The target was methionine–tRNA ligase, the enzyme that attaches methionine to its tRNA, or possibly just one domain of it. The site combined a largely hydrophobic surface of strands with neighbouring loops and the start of the chain.

Target sequence: MNFGDKMDINVKLEDFQKIDMRVGKIKEVKDIEGSKNLYHLIIDLGDKEYNSVAGIANAYKKEELIGKKVIVITNLEPRKIRGILSNCMILAAVDNDKISLLTIDKDLNVGSKIF

The binder was a 126-residue nanobody, which began as: QVQLQESGGGLVMTGGSLRLSCAVSGRTDIRYSMAWFRQAPGKEREFVSGMRWGGGSTYSADSVKDRFTISRDKTKNTVYLQMNSLKPEDTAVYYCAAILAIYGLGIMDSDMKDYWGQGTQVTVSS

This is the structural model for those sequences.
Amino acid sequence: MNFGDKMDINVKLEDFQKIDMRVGKIKEVKDIEGSKNLYHLIIDLGDKEYNSVAGIANAYKKEELIGKKVIVITNLEPRKIRGILSNCMILAAVDNDKISLLTIDKDLNVGSKIF
Amino acid sequence: QVQLQESGGGLVMTGGSLRLSCAVSGRTDIRYSMAWFRQAPGKEREFVSGMRWGGGSTYSADSVKDRFTISRDKTKNTVYLQMNSLKPEDTAVYYCAAILAIYGLGIMDSDMKDYWGQGTQVTVSS
């Protein structure tokens, strides 16, 4: 059973292409009652606003998040967390307790596709 | 379905050590990040230590970071919590928990967990 280890298989290109990733822009950051680690993020993806619940409060203050462009997965099954329906997921790199959100190097429009 | 079973709890004197184990069984086609939580009587369940999927990335609560270490045995599908320099305030039921690897940012939050073990009691006496 592999928990926490890399699986020794290659991912097919057609499976990777099933994942819909886009540039989003964080419009609002809300605290979640009963949690000190989770933010409720409202993310603009051009077509509509999406909800994301993310455990980044230990790494980011709200002020530095508002207006930030991020990379999000838009087509995971929605998940309800503390009464909030989370329907997209922001991407981050992690090194132990350090968290760094993925963003675009050169500026592009909200809703731009990631390959 | 994933099943988590903790073991290794017991009574120990202040300053002693225990190693908790969490045996993981069931689905092998899904990747999980693993964490330990604890709950003392009359208190909320709190994060203790976590290990994100992908190896190497661990984090422990400030109250235990110098004393507790999370680890795993790849050959036995087992996650451990090594607890050293135990104090009476470490007395609690300890729970192993799993979260889907893609939600690894939520490893510190009990509401993000997909599976929980039944818990093992640790009692630290003076």

Residues are numbered sequentially along each chain, not by an antibody scheme. All structures and effects described here were predicted by computation, and none was tested in the laboratory.

At the outset, the binder's framework and first variable loop, CDR1, met the target between M1 and M7. CDR2 touched that segment too and reached target V94, N96 and D97. CDR3 lay across the strands and formed salt bridges with target R79 and R82. Each trial made replacements in the working design, meaning the best binder so far.

Trial 1 made R31→F in CDR1, and the variant was predicted to bind far worse than the working design. The arginine had rested against target M7, whereas the phenylalanine variant could not be placed reliably on the target. A ring beside methionine is chemically reasonable, so arginine's charge or flexibility may have been what mattered.

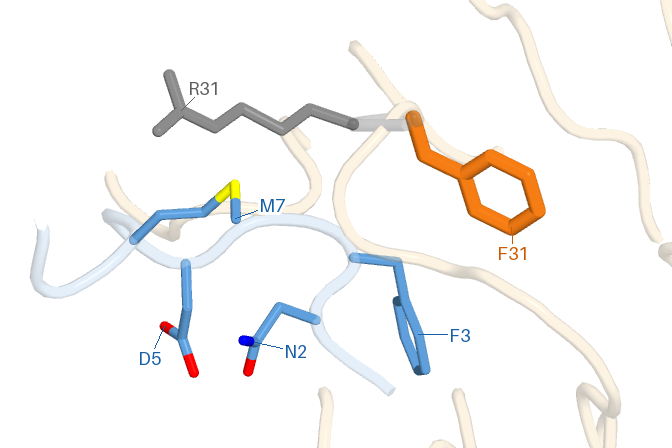
R31→F overlaid on the earlier pose near target N2, F3, D5 and M7, with the old side chain gray, the new one orange and target residues blue. In every panel, a dashed line is a polar contact in that particular model; the text counts only contacts that most of the models share.

In trial 2, the model suggested that M108→R in CDR3 left affinity much lower. Methionine had touched target N37 and hydrogen-bonded to it through the backbone. No dependable complex emerged with arginine, perhaps because a charge was hard to accommodate beside the hydrophobic strands.

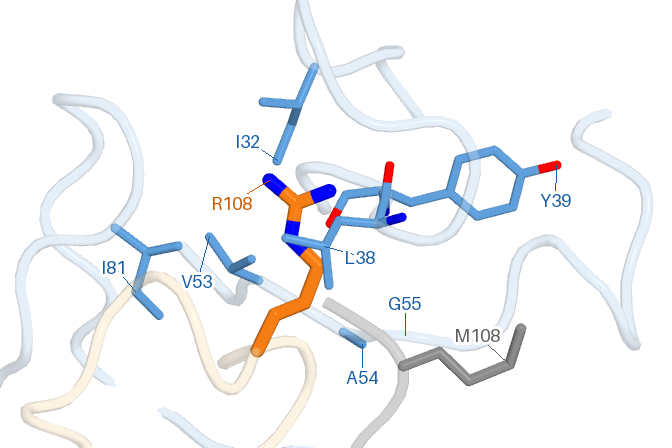
M108→R overlaid on the earlier pose, with target L38, Y39, V53 and I81.

For the T28→R and W53→Q variant of trial 3, predicted affinity held about steady. Binder position 28 lost its contact with target M1, and glutamine only grazed target G4 where tryptophan had covered G4 and D5. Those contacts seemed dispensable, but the pair offered no gain and was not kept.

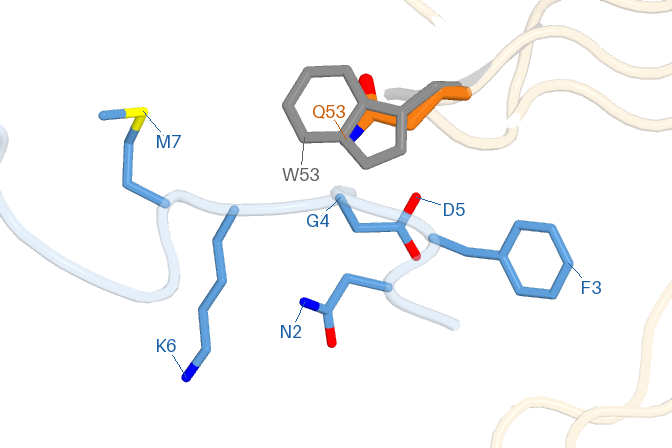
W53→Q beside the target segment from N2 to M7.

The computed call for trial 4, Y32→Q in CDR1, was that binding was sharply down. Tyrosine had only brushed target F3, yet the variant had no credible placement. So slight a contact does not explain the loss; the ring may have supported the binder's own loop.

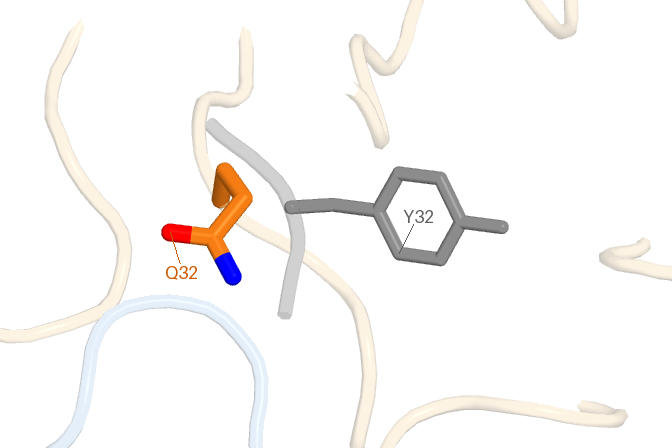
Y32→Q overlaid on the earlier pose, with no target residue close enough to draw.

Trial 5 introduced S57→R in CDR2, which was expected to bind worse than the working design. Serine had hydrogen-bonded to the backbone of target N96, and with arginine the binding geometry became uncertain. A short hydroxyl side chain probably suited that close approach better than a long, charged one.

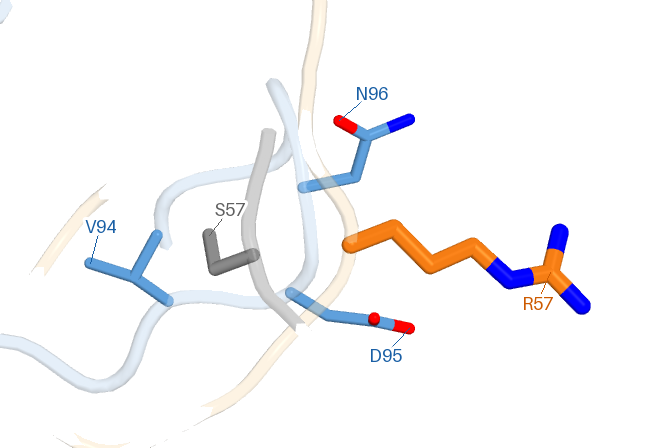
S57→R next to target V94, D95 and N96.

In trial 6, I30→M and R52→Y together left modelled affinity higher than before. In CDR1, methionine lightly touched target F3, G4 and M7, where isoleucine had made no lasting contact. In CDR2, tyrosine still leaned on target V94 but gave up arginine's hydrogen bond to the target N96 backbone. Binder L105 gained contact with target I56, while binder R31, W53 and M108 lost packing against target M7, G4 and N37, respectively. An aromatic ring plausibly suited the nonpolar valine, but neither replacement could be credited alone. Both entered the working design.

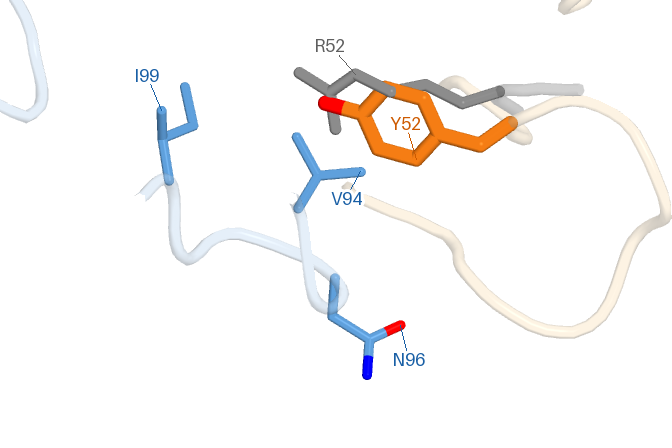
R52→Y with target V94, N96 and I99.

For trial 7's D109→L variant, predicted affinity declined steeply. This CDR3 aspartate lay against target L38, which might make leucine seem a natural partner, but no reliable complex resulted. Aspartate had hydrogen-bonded to target S35 in the starting design, suggesting that the position needed a polar group despite its greasy neighbour.

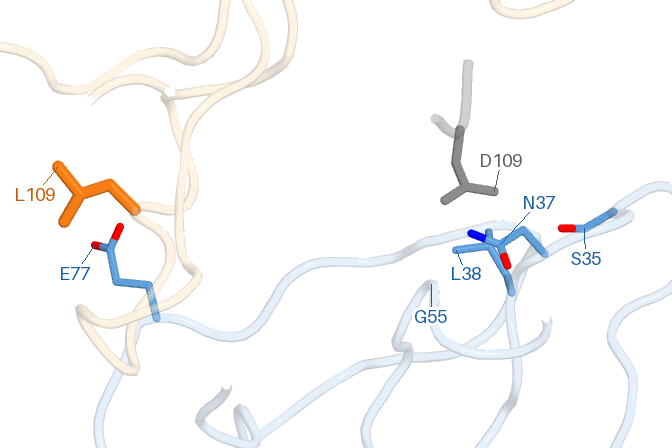
D109→L overlaid on the earlier pose, near target S35, N37 and L38.

The prediction for G54→Y in trial 8 was that binding was down. The CDR2 glycine had scarcely reached target D5, while tyrosine settled against target M7. Binder M108 and D109 also regained contacts with target N37 and S35. These additions do not account for the decline, though the loop may have needed the backbone freedom of glycine.

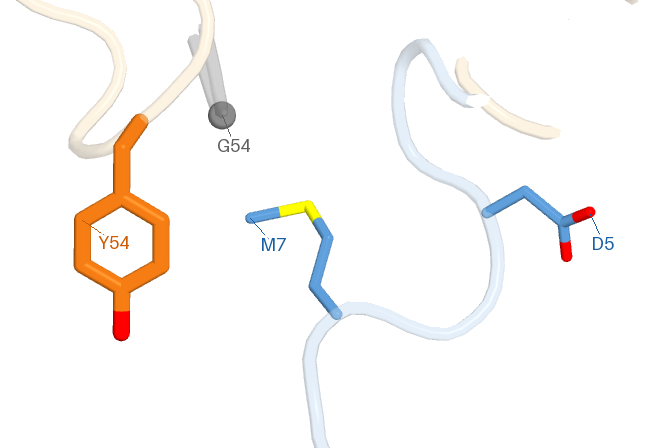
G54→Y alongside target D5 and M7.

Trial 9 paired D29→L with R31→G, and modelled binding was far worse than that of the working design. Both CDR1 residues had made only glancing contacts around target M7, and without them the binder found no convincing position. A change in loop shape was one possible cause, but the two effects could not be separated.

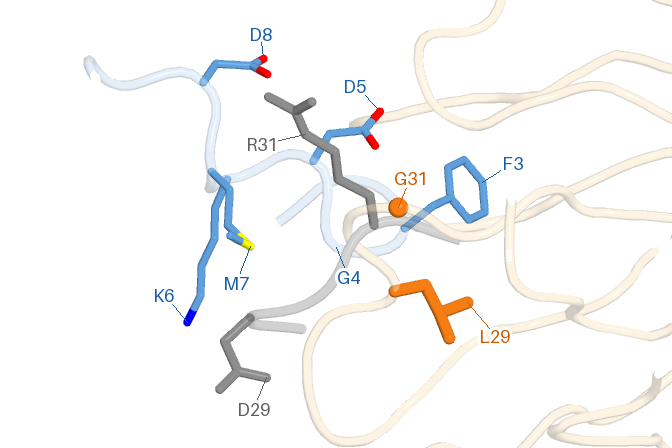
D29→L and R31→G overlaid on the earlier pose, beside target F3 through D8.

The model suggested that D114→Y, in trial 10, left affinity much lower. The CDR3 aspartate had formed a salt bridge with target R79, and the variant's placement was unresolved. Neutral tyrosine cannot supply that charge pairing, which was a likely reason for the loss.

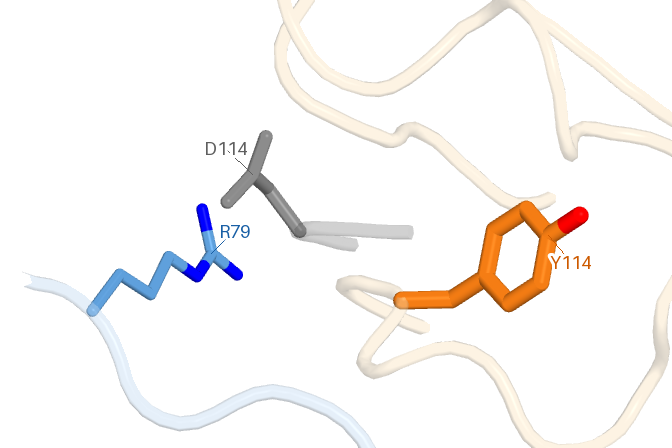
D114→Y and target R79.

For the Y103→R and M112→F variant in trial 11, computed affinity stayed about level. In CDR3, Y103 had rested on target R79 and M89; arginine kept only the R79 contact and brought like charges together. Phenylalanine retained methionine's contact with target I81 and backbone hydrogen bond to R79, and also reached target L38 and V53. Among other shifts, binder L105 gained a backbone hydrogen bond with target G55, and binder I102 lost target L76. Better packing may have offset charge repulsion. Neither replacement was carried forward.

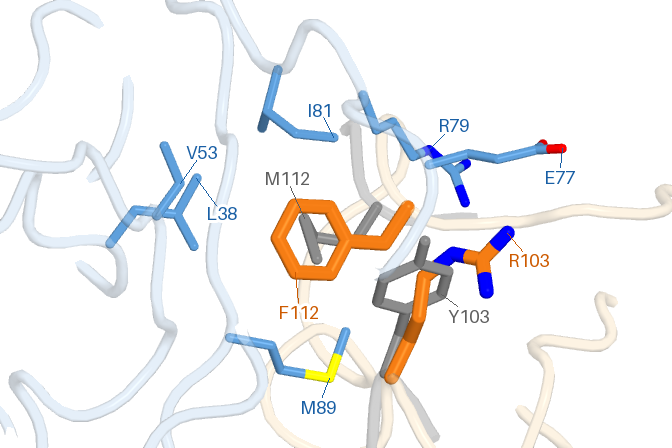
Y103→R and M112→F among target L38, V53, R79, I81 and M89.

The modelled call for trial 12, M112→W, was that binding was up. Methionine had packed against target I81, whereas tryptophan spanned target L38, V53 and I81, although the backbone hydrogen bond to target R79 disappeared. Binder L105 gained a backbone hydrogen bond with target G55, and binder M108 and D109 picked up target N37 and R82. A broad ring probably covered this hydrophobic patch more fully, as phenylalanine may also have done in the preceding pair. W112 joined the working design.

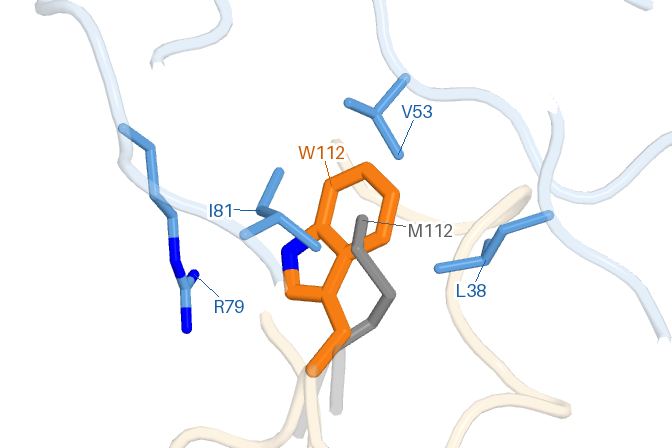
M112→W with target L38, V53, R79 and I81.

Trial 13 repeated R31→F, and versus the updated working design it was predicted to bind far worse. Arginine now merely skimmed target K6, yet its replacement again left no trustworthy complex. Seeing this in two backgrounds suggested a role beyond its direct contacts.

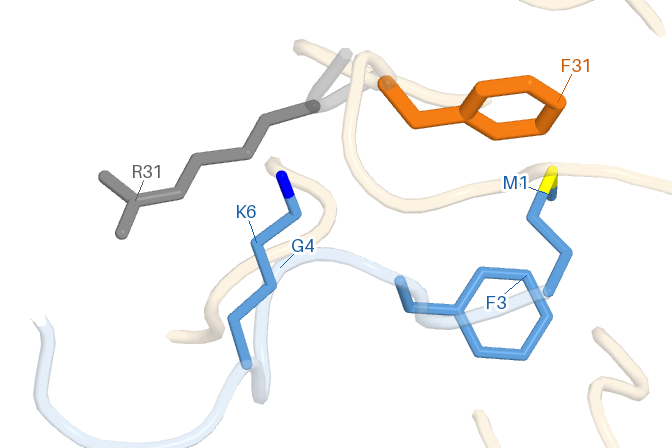
R31→F overlaid on the earlier pose, near target M1, F3, G4 and K6.

In trial 14, S110→T with D114→G left expected affinity much lower than before. In CDR3, serine had hydrogen-bonded to target R82 and aspartate had paired with target R79; the variant could not be positioned with any certainty. Losing the salt bridge would fit trial 10, although the threonine may also have contributed.

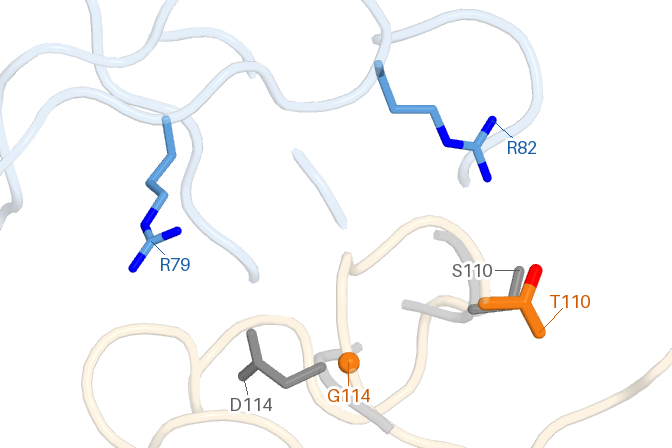
S110→T and D114→G beside target R79 and R82.

For the Y59→F variant of trial 15, predicted affinity improved. The CDR2 tyrosine had lain against target D97, and phenylalanine contacted both N96 and D97. The side chains differ only by a hydroxyl, so removing it may have let the ring sit closer or avoided the cost of stripping water from it. F59 was kept in the working design.

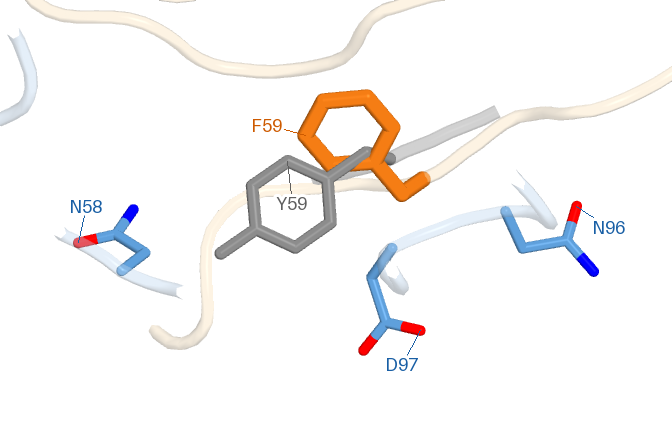
Y59→F near target N58, N96 and D97.

Trial 16 combined Y32→T and Y103→E, and the prediction was that binding was down. Threonine brushed target F3 as tyrosine had. Glutamate kept the contacts with target R79 and M89 and added a salt bridge to R79, while binder L105 lost its packing against target A54. The new charge pair apparently did not make up for removing the rings, though either replacement could have been responsible.

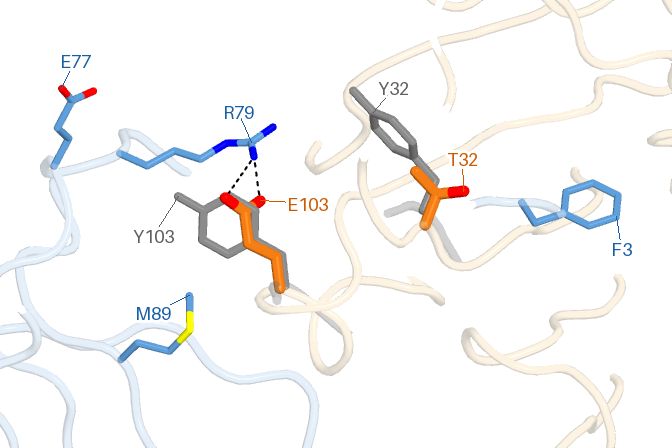
Y32→T and Y103→E with target F3, E77, R79 and M89.

Trial 17 made Y52→L and S57→M, giving far worse computed binding than the working design. Leucine still touched target V94, but methionine traded serine's hydrogen bond to target N96 for contact with D95. Binder T58 also lost its backbone hydrogen bond to target N96, and binder L105 lost target A54. New contacts, including a salt bridge from binder K65 to target D97, did not compensate. Together with trial 5, this pointed to the hydrogen bonds as important, without clearing the leucine.

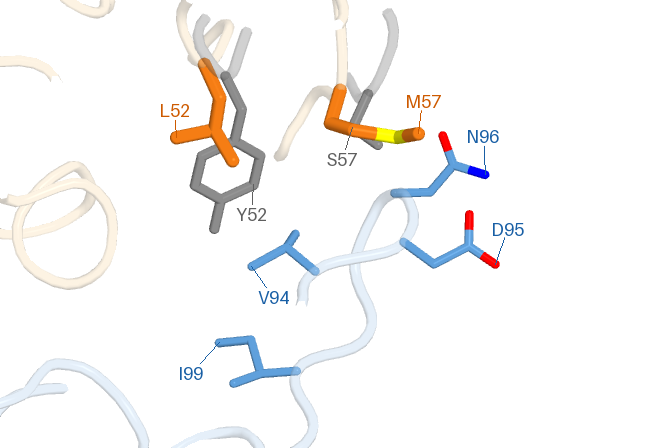
Y52→L and S57→M by target V94, D95, N96 and I99.

In trial 18, the model suggested that Y32→F left affinity about where it was. Either ring made only faint contact with target F3, and binder I102 slipped away from target L76. Set beside the glutamine and threonine variants, this implied that the ring mattered more than its hydroxyl. The replacement was not adopted.

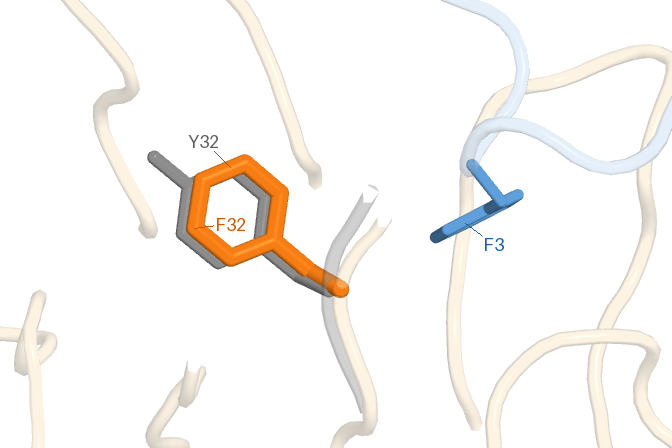
Y32→F near target F3.

The best design overall came from trial 15 and carried I30→M, R52→Y, Y59→F and M112→W. It was predicted to bind far better than the starting nanobody, and its interface was modelled with confidence.

Final sequence: QVQLQESGGGLVMTGGSLRLSCAVSGRTDMRYSMAWFRQAPGKEREFVSGMYWGGGSTFSADSVKDRFTISRDKTKNTVYLQMNSLKPEDTAVYYCAAILAIYGLGIMDSDWKDYWGQGTQVTVSS

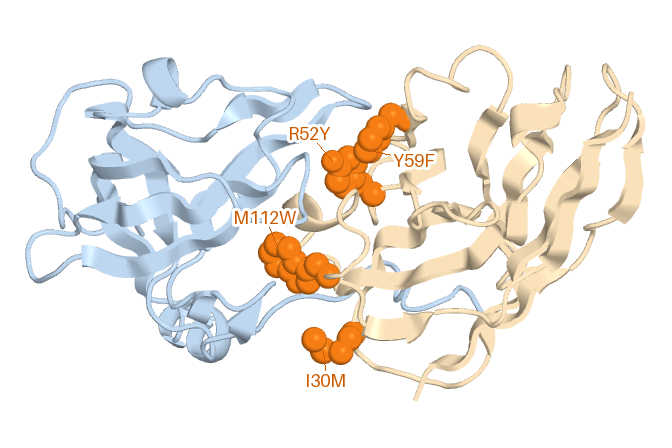
The whole final complex, with the target pale blue, the binder pale orange and side chains that differ from the start as orange spheres.

The predictions favored a binder whose CDR3 covered the target's strands with hydrophobic side chains. Tryptophan at binder position 112 suited target L38, V53 and I81. Binder I102 and Y103 lay over target M89, and binder L105, which was never varied, sat among target A54, I56, I90, A92 and I99. Around this core, the favored residues were polar: binder D114 paired with target R79, and binder D109 and S110 engaged target R82.

In CDR2, the predictions favored phenylalanine at 59, a small hydrogen-bonding residue at 57 and glycine at 54, along with tyrosine at 52, which was introduced together with methionine at 30. Binder V24, M34, R72, K74 and N77 held the start of the target chain, though no trial probed them. The changes to avoid were removing the binder's acidic groups at 109 or 114, putting arginine at 108, adding bulk at 54 or 57, and giving up R31 or the aromatic ring at 32, both of which appeared to matter more than their light contacts suggested.